The binder covers a patch of a bacterial TOBE domain protein made of strands, a short loop and the end of a helix. Two arginines lie there among polar side chains and exposed backbone. The binder is an antibody Fv, and residues are numbered sequentially along each chain.

Target: MQTSARNQFEGTVKSIKNGAVNSEIIIELAGGKEIAAAITCESVAGLDLAVGKSVLAWVKAGSVLLATDADDYAFSARNQLSGTIRQIHRGTVNAVVELDADGLAVSAGITLHSAQALHLQVGQTATALFKASAVVLAVKK

Starting design: VH: EVQLVQSGAEVKKPGESLKISCKGSGYTFTSYNIGWVRQMPGKGLEWMGFIIPRDSYTNYAPSFQGQVTISADKSISTAYLQWSSLKASDTAMYYCAREDLGIDQNLLDSWGQGTLVTVSS VL: DIQMTQSPSSLSASVGDRVTITCRASQSILEYLAWYQQKPGKAPKLLIYAASTLQSGVPSRFSGSGSGTDFTLTISSLQPEDFATYYCQQLFNLPYTFGQGTKVEIK

The two are predicted to dock like this:
């Protein structure tokens, strides 16, 4: 399957926490890492989500923030993946940063100005941050 | 006091294997990347690739991908450049250099003395 | 890959002359440019990074300028020890390519 989202994660539903309108889905990835998705209760039912079900999760690179020197801060973003910058693909106005979070590849699309201001370089550690609501889930029919 | 000391000159025949070394001292080896640069006789500098010694991740310039292997043993602060089967066209000076992570560019701020590799029949 | 083209390929100048070497990138690299000096039989030495920042211990007669695609290394008053080949390198995107070099010869 192909999408416009640069980040695709394969995992298994670990838990479902239902709210009045939205449900929080915890997805367990390889290596014991987790990501959280926030989708409507209607979508949970429509996708027939249950604990143990295999899912795909997508996140646009533009929805991923990068932080450096993040150890002293707590973040409200549900998804926080720390790793090493492997590549920076700089364009004229934008950059795409490729992060390796313990074997999990994460792409962040940021402005070139932001990459410069953060002094990003290959080999540096960084944390990828994204909201649970930025995650799109799919299941195989 | 930062030093990168490379192994000595090598004279080899086509088809032979070779592994040359670059030992860093005077700094924390795992806090910097190690890059390799080729200089063919009478020619300019060519960036070959780098290694992140902390986890042995490598990146190669496209023209060197599959032609050489970059590796490191962080326990002895040493990086390596290796050929499984040398060609006459591999005759060159090879430099290792430290890539500075404390500046927002991957600068080659300290260089080894070079290792001359000569491959001839 | 980003191509780096230096001009001239070689030059001759007298002690005391102002020497200018140019480096042109095939696309904008902002200020992600370094200059290196290499004397015969020696490893290269970093002179300038970030297009214009002088490395510690490098004489003040060396300066760098430019941003985008066009960059200049200037030696304000050439000294006998400045006989060398000079290289630019872009550090904007992998692979971090070098220019072909400019050989400076003292008359």
């Amino acid at each position: 399957m192909q999408t416009s989202a640069r980040n695709q994660f394969e995992g298994t539903v670990k838990s479902i926490k239902n709210g009045a309108v939205n449900s929080e889905i915890i997805i367990e990835l390889a290596g014991g890492k987790e990501i959280a998705a926030a989708i409507t209760c209607e979508s949970v039912a429509g996708l027939d989500l249950a604990v143990g079900k295999s899912v795909l999760a997508w996140v646009k690179a533009g929805s991923v923030l990068l932080a450096t020197d993040a150890d002293d801060y707590a973040f409200s973003a549900r998804n926080q993946l720390s790793g090493t910058i492997r590549q920076i693909h700089r364009g004229t106005v934008n950059a795409v940063v490729e992060l390796d979070a313990d074997g999990l590849a994460v792409s962040a699309g940021i402005t070139l100005h932001s990459a410069q201001a953060l002094h990003l370089q290959v080999g540096q550690t960084a944390t990828a941050l994204f909201k649970a609501s930025a995650v799109v889930l799919a299941v195989k029919k | 006091e930062v030093q990168l000391v490379q192994s000595g000159a090598e004279v080899k025949k086509p088809g032979e294997s070779l592994k040359i070394s670059c030992k860093g001292s005077g700094y924390t080896f795992t806090s910097y990347n190690i890059g390799w640069v080729r200089q063919m006789p009478g020619k300019g500098l060519e960036w070959m690739g780098f290694i992140i010694p902390r986890d042995s991740y490598t990146n190669y310039a496209p023209s060197f991908q599959g032609q050489v292997t970059i590796s490191a043993d962080k326990s002895i602060s040493t990086a390596y450049l290796q050929w499984s089967s040398l060609k006459a066209s591999d005759t060159a000076m090879y430099y290792c250099a430290r890539e500075d992570l404390g500046i927002d560019q991957n600068l080659l701020d300290s260089w080894g003395q070079g290792t001359l590799v000569t491959v001839s029949s | 890959d980003i191509q780096m083209t230096q001009s001239p390929s070689s030059l001759s100048a007298s002690v005391g002359d102002r020497v200018t070497i140019t480096c042109r990138a095939s696309q904008s690299i902002l200020e992600y440019l370094a200059w290196y000096q290499q004397k015969p039989g020696k490893a290269p030495k970093l002179l300038i990074y970030a297009a214009s920042t002088l490395q510690s211990g490098v004489p003040s007669r060396f300066s760098g300028s430019g941003s985008g695609t066009d960059f200049t290394l200037t030696i304000s008053s050439l000294q006998p020890e400045d006989f060398a080949t000079y290289y630019c390198q872009q550090l904007f995107n992998l692979p971090y390519t070098f220019g072909q070099g400019t050989k400076v010869e003292i008359k």

All structures and binding outcomes here are computed, not measured. Each mutant is built on the incumbent, the best design so far, and compared with it.

## Heavy R54E

Heavy R54, in CDR-H2, hydrogen bonds to target T84 and the backbone of target G123. Against the target, R54E makes for a far worse predicted binder, and the starting design stays. The model cannot place the mutant reliably. Glutamate probably fails because it cannot donate arginine's hydrogen bonds.

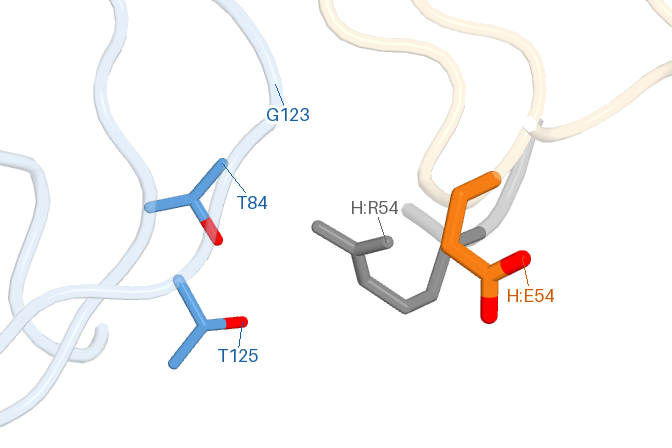
Heavy R54E beside target T84, G123 and T125, with the old side chain in gray, the new one in orange and target residues in blue. Dashes in these pictures mark polar contacts in a single prediction; the text follows the consensus of the predictions, so the two can differ.

## Light L94M

Light L94, in CDR-L3, rests against target Q87. According to the structural model, L94M leaves binding about the same, so it is set aside. Methionine keeps that contact, as suits a similar nonpolar side chain, though heavy L101 stops leaning on target Q121.

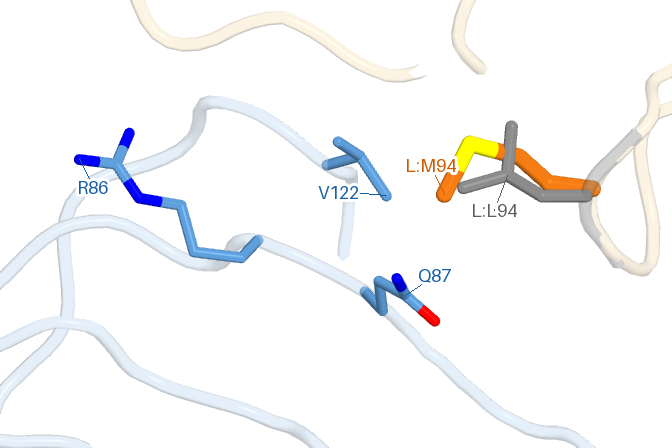
Light L94M with target R86, Q87 and V122.

## Heavy L107I

Heavy L107, in CDR-H3, has no lasting contact with the target. The L107I change is predicted to help binding, and the mutant becomes the incumbent. Isoleucine makes no steady contact either, and heavy R54 loses its bond to target G123. The contacts do not explain the gain.

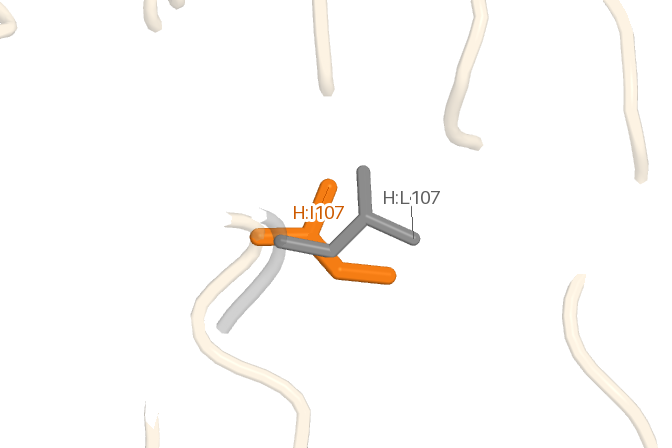
Heavy L107I, with no target residue close enough to draw.

## Heavy I103G

In the incumbent, heavy I103 of CDR-H3 only grazes target Q121. With I103G, the model sees an improvement, and the change is kept. The glycine backbone hydrogen bonds to Q121, and heavy R54 regains its bond to target G123. Dropping the side chain may let the loop settle more comfortably against the target.

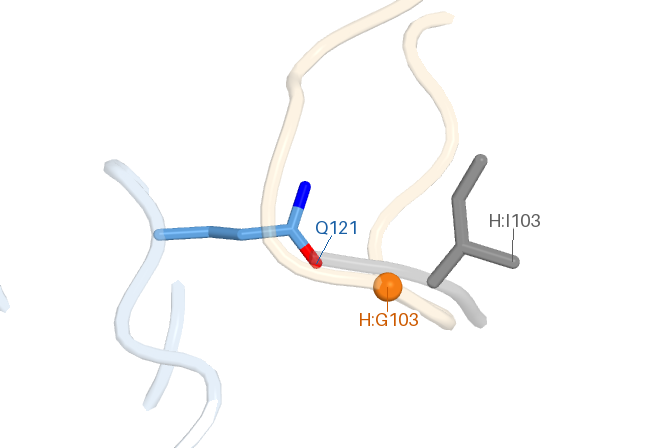
Heavy I103G beside target Q121.

## Light F92L

Light F92, in CDR-L3, lies against target R90 and hydrogen bonds to it through the backbone. F92L makes for an essentially unchanged predicted binder and is not kept. Leucine preserves both interactions, suggesting that the aromatic ring is dispensable. Heavy N106 also picks up a bond to target Q121.

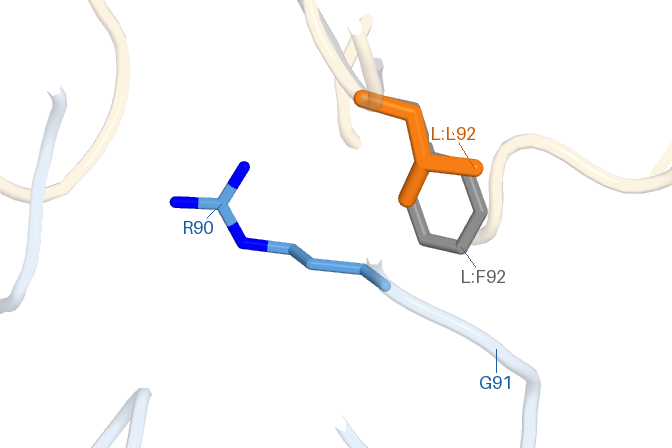
Light F92L with target R90 and G91.

## Heavy N106S, light Y32Q and light F92I

Heavy N106 hydrogen bonds to the backbone of target V122, while light Y32 and F92 both press against target R90. According to the model, N106S, Y32Q and F92I together sharply decrease binding, so the incumbent stands. No dependable pose emerges. Removing both rings around R90 could be costly, but no single change can be blamed.

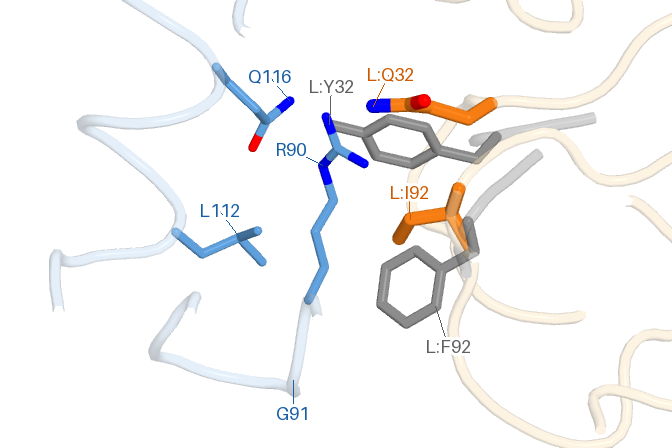
Light F92I and Y32Q with target R90, G91, L112 and Q116.

## Light L30S

Light L30, in CDR-L1, touches L112 on the target's helix. The L30S change is roughly neutral for predicted binding and is left behind. Serine hydrogen bonds to target Q116, light F92 takes up contact with L112, and light Y32 reaches Q116 and bonds to target R90. These gains may offset the lost leucine contact.

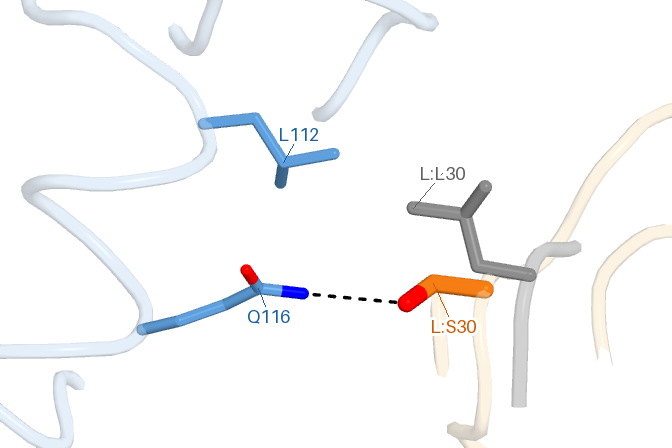
Light L30S with target L112 and Q116.

## Heavy Y57E

Heavy Y57, in CDR-H2, lies against target R86. For Y57E, the prediction is a large step back, and the incumbent holds. The model finds no trustworthy placement. Glutamate might seem a natural partner for arginine, but heavy D55 already supplies that salt bridge, and the ring's broad surface is probably more useful than another charge.

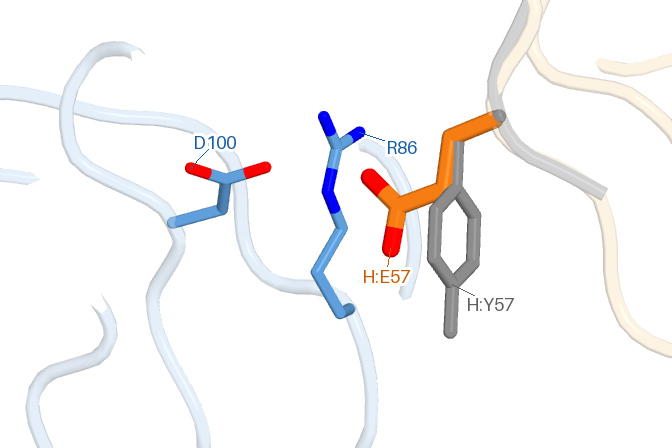
Heavy Y57E, laid onto the earlier design's pose, with target R86 and D100.

## Heavy F50R, G102Y and D104F

Heavy F50 sits against target V122, heavy G102 brushes target Q121, and heavy D104 meets target H119. Together, F50R, G102Y and D104F make for a far worse predicted binder and are dropped. Each new residue keeps its predecessor's contact, and heavy I52 and light E31 gain some, but heavy D100 loses its backbone bond to Q121. A charge beside nonpolar V122 or crowding in CDR-H3 could be responsible; this mutant cannot separate them.

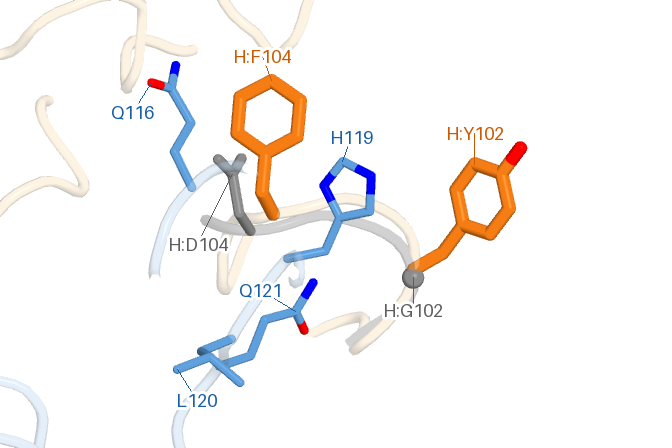
Heavy D104F and G102Y with target Q116, H119, L120 and Q121.

## Heavy D104Y, heavy N106G and light Y32W

Heavy D104 touches target H119, heavy N106 bonds to the target's V122 backbone, and light Y32 flanks target R90. According to the model, combining D104Y, N106G and Y32W greatly decreases binding, so none is kept. The pose is too uncertain to read. The bulkier rings or the loss of asparagine's bond could each contribute.

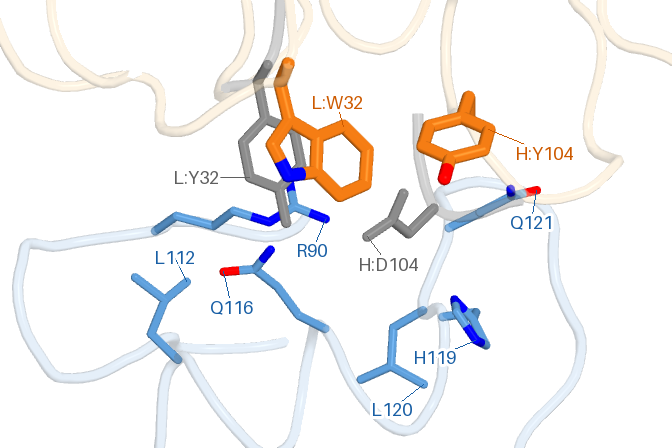
Light Y32W and heavy D104Y with target R90, L112, Q116, H119, L120 and Q121.

## Light Y32R

Light Y32, in CDR-L1, sets its ring against target R90. The Y32R change is expected to hurt binding and is discarded. The new arginine still touches R90, but brings positive charges close together, so repulsion is the likely cost.

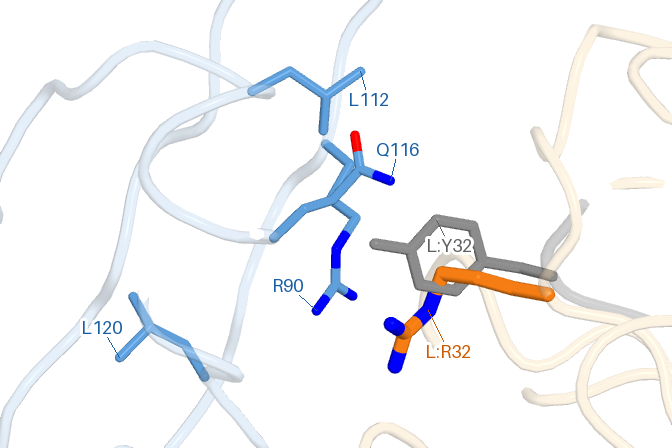
Light Y32R with target R90, L112, Q116 and L120.

## Heavy I52V

Heavy I52, in CDR-H2, fits against target G123. I52V is a predicted regression, and the incumbent remains. Valine leaves G123 and only skims target R86. Heavy R54 loses its G123 bond, although heavy G102 gains a backbone bond to target Q121. Since G123 has no side chain to offer, isoleucine's extra reach probably matters.

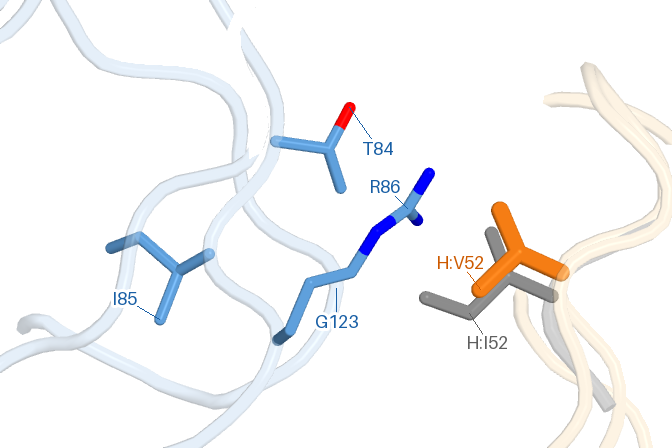
Heavy I52V with target T84, I85, R86 and G123.

## Heavy D100N, D104P and N106T

In CDR-H3, heavy D100 bonds through its backbone to target Q121, heavy D104 touches target H119, and heavy N106 bonds to the target's V122 backbone. D100N, D104P and N106T together make for a better predicted binder, which becomes the incumbent.

N100 barely reaches Q121, P104 keeps the H119 contact, and T106 trades the V122 bond for backbone and side-chain bonds to Q121. Heavy L101 gains a backbone bond to Q121 as heavy Q105 loses one. Light E31 bonds to target Q116, and light L94 shifts from target Q87 to V122. The loop may fit better around Q121, perhaps stiffened by proline, but the credit belongs to the set.

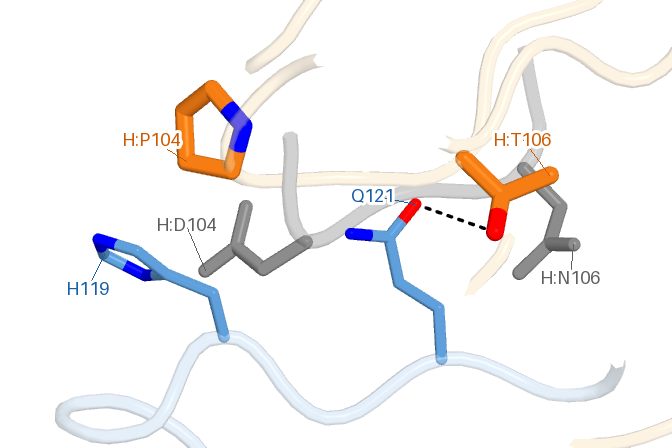
Heavy D104P and N106T with target H119 and Q121, the old binder laid onto the new pose.

## Light L94R

Light L94 now nestles against target V122. According to the model, L94R decreases binding, so leucine stays. Arginine abandons V122, touches target Q87 and bonds to the backbone of target R86. Given that methionine was tolerated earlier, the position seems to prefer a nonpolar side chain.

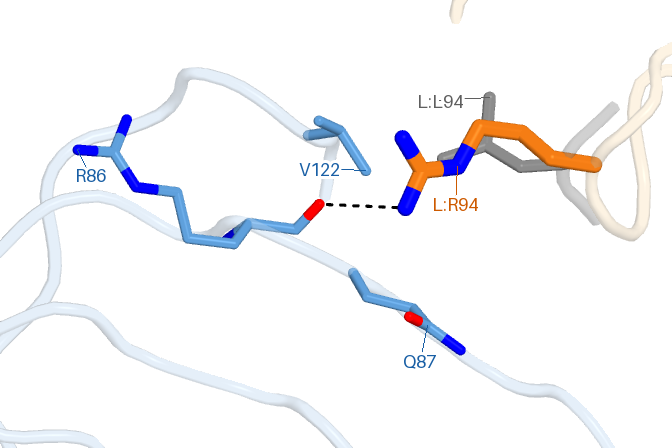
Light L94R with target R86, Q87 and V122.

## Light N93W

Light N93, in CDR-L3, touches target R90 and hydrogen bonds to its backbone. The N93W change hurts predicted binding and is not adopted. Tryptophan gives up both interactions and lies against target H89, apparently a poor exchange for a well-placed hydrogen bond.

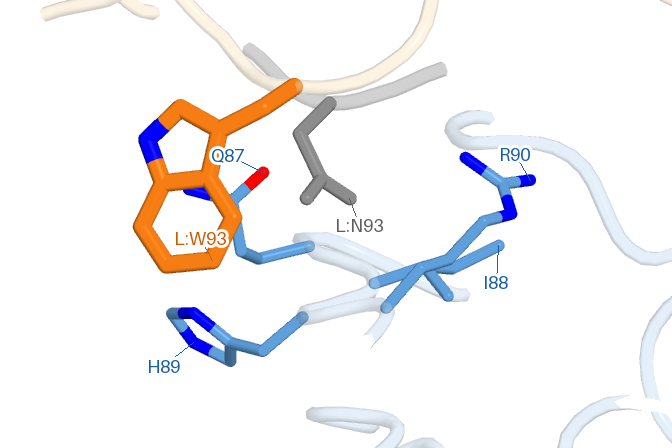
Light N93W with target Q87, I88, H89 and R90.

## Heavy L101I

Heavy L101, in CDR-H3, covers target Q121 and G123, with a backbone bond to Q121. L101I comes out about level in predicted binding, so the incumbent stays. Isoleucine adds contact with target Q124 but loses the bond, and light L94 slips off target V122. The gain and losses may cancel.

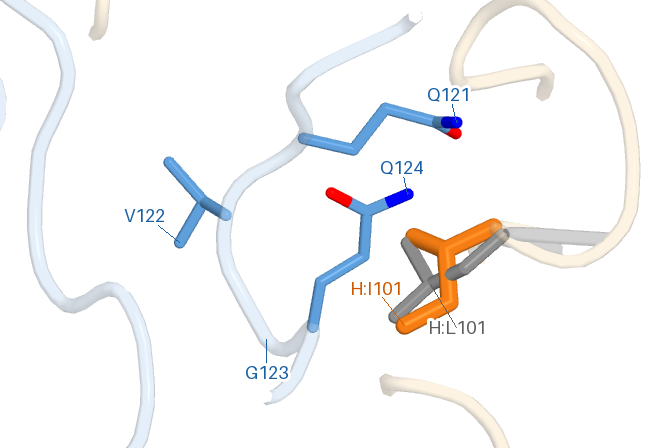
Heavy L101I with target Q121, V122, G123 and Q124.

## Heavy Y32F

Heavy Y32, in CDR-H1, makes no persistent target contact. Y32F makes for a practically unchanged predicted binder and is not carried forward. Phenylalanine makes none either, so the missing hydroxyl probably had little to do at the interface.

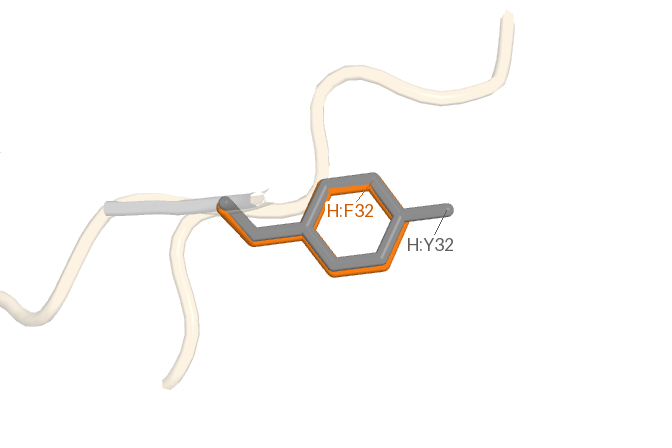
Heavy Y32F, with no target residue near enough to show.

## What the target wants

The best design carries heavy D100N, I103G, D104P, N106T and L107I, with the light chain unchanged. It is predicted to bind far better than the start, with moderate confidence in the modelled interface.

Final design: VH: EVQLVQSGAEVKKPGESLKISCKGSGYTFTSYNIGWVRQMPGKGLEWMGFIIPRDSYTNYAPSFQGQVTISADKSISTAYLQWSSLKASDTAMYYCARENLGGPQTILDSWGQGTLVTVSS VL: DIQMTQSPSSLSASVGDRVTITCRASQSILEYLAWYQQKPGKAPKLLIYAASTLQSGVPSRFSGSGSGTDFTLTISSLQPEDFATYYCQQLFNLPYTFGQGTKVEIK

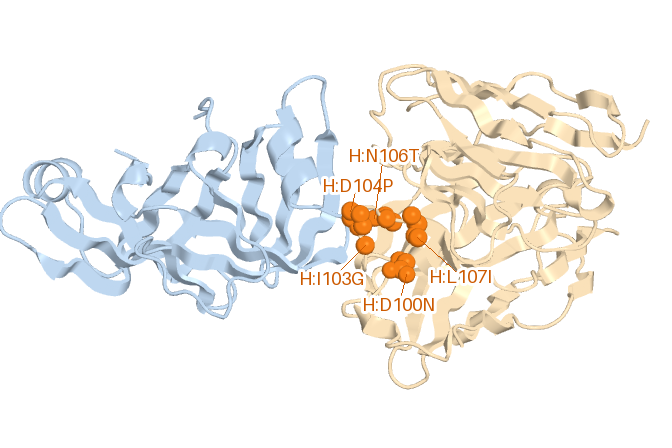
The final complex, with the target in pale blue, the binder in pale orange and side chains that differ from the start as orange spheres.

Along the target's first contact strand and nearby G123, the predictions favor a hydrogen bond donor at heavy R54, a ring at heavy Y57 against target R86, and the full reach of heavy I52. Heavy D55 supplies a salt bridge to R86, though it was never varied.

Around target Q121, they favor a CDR-H3 that offers backbone hydrogen bonds, with glycine at heavy 103 and the combination of heavy N100, P104 and T106. Heavy I107 helps without a steady contact. Target V122 is met by nonpolar heavy F50 and light L94, and its backbone by heavy N33.

Target R90 is best served by light Y32, a hydrophobic residue at light 92 and the small, polar light N93. Light 30 and heavy 101 allow some variation. The predictions argue against glutamate at heavy 54 or 57, arginine at light 32 or 94, valine at heavy 52 and tryptophan at light 93. Added aromatic bulk in CDR-H3 also looks risky, although it was only tried alongside other changes.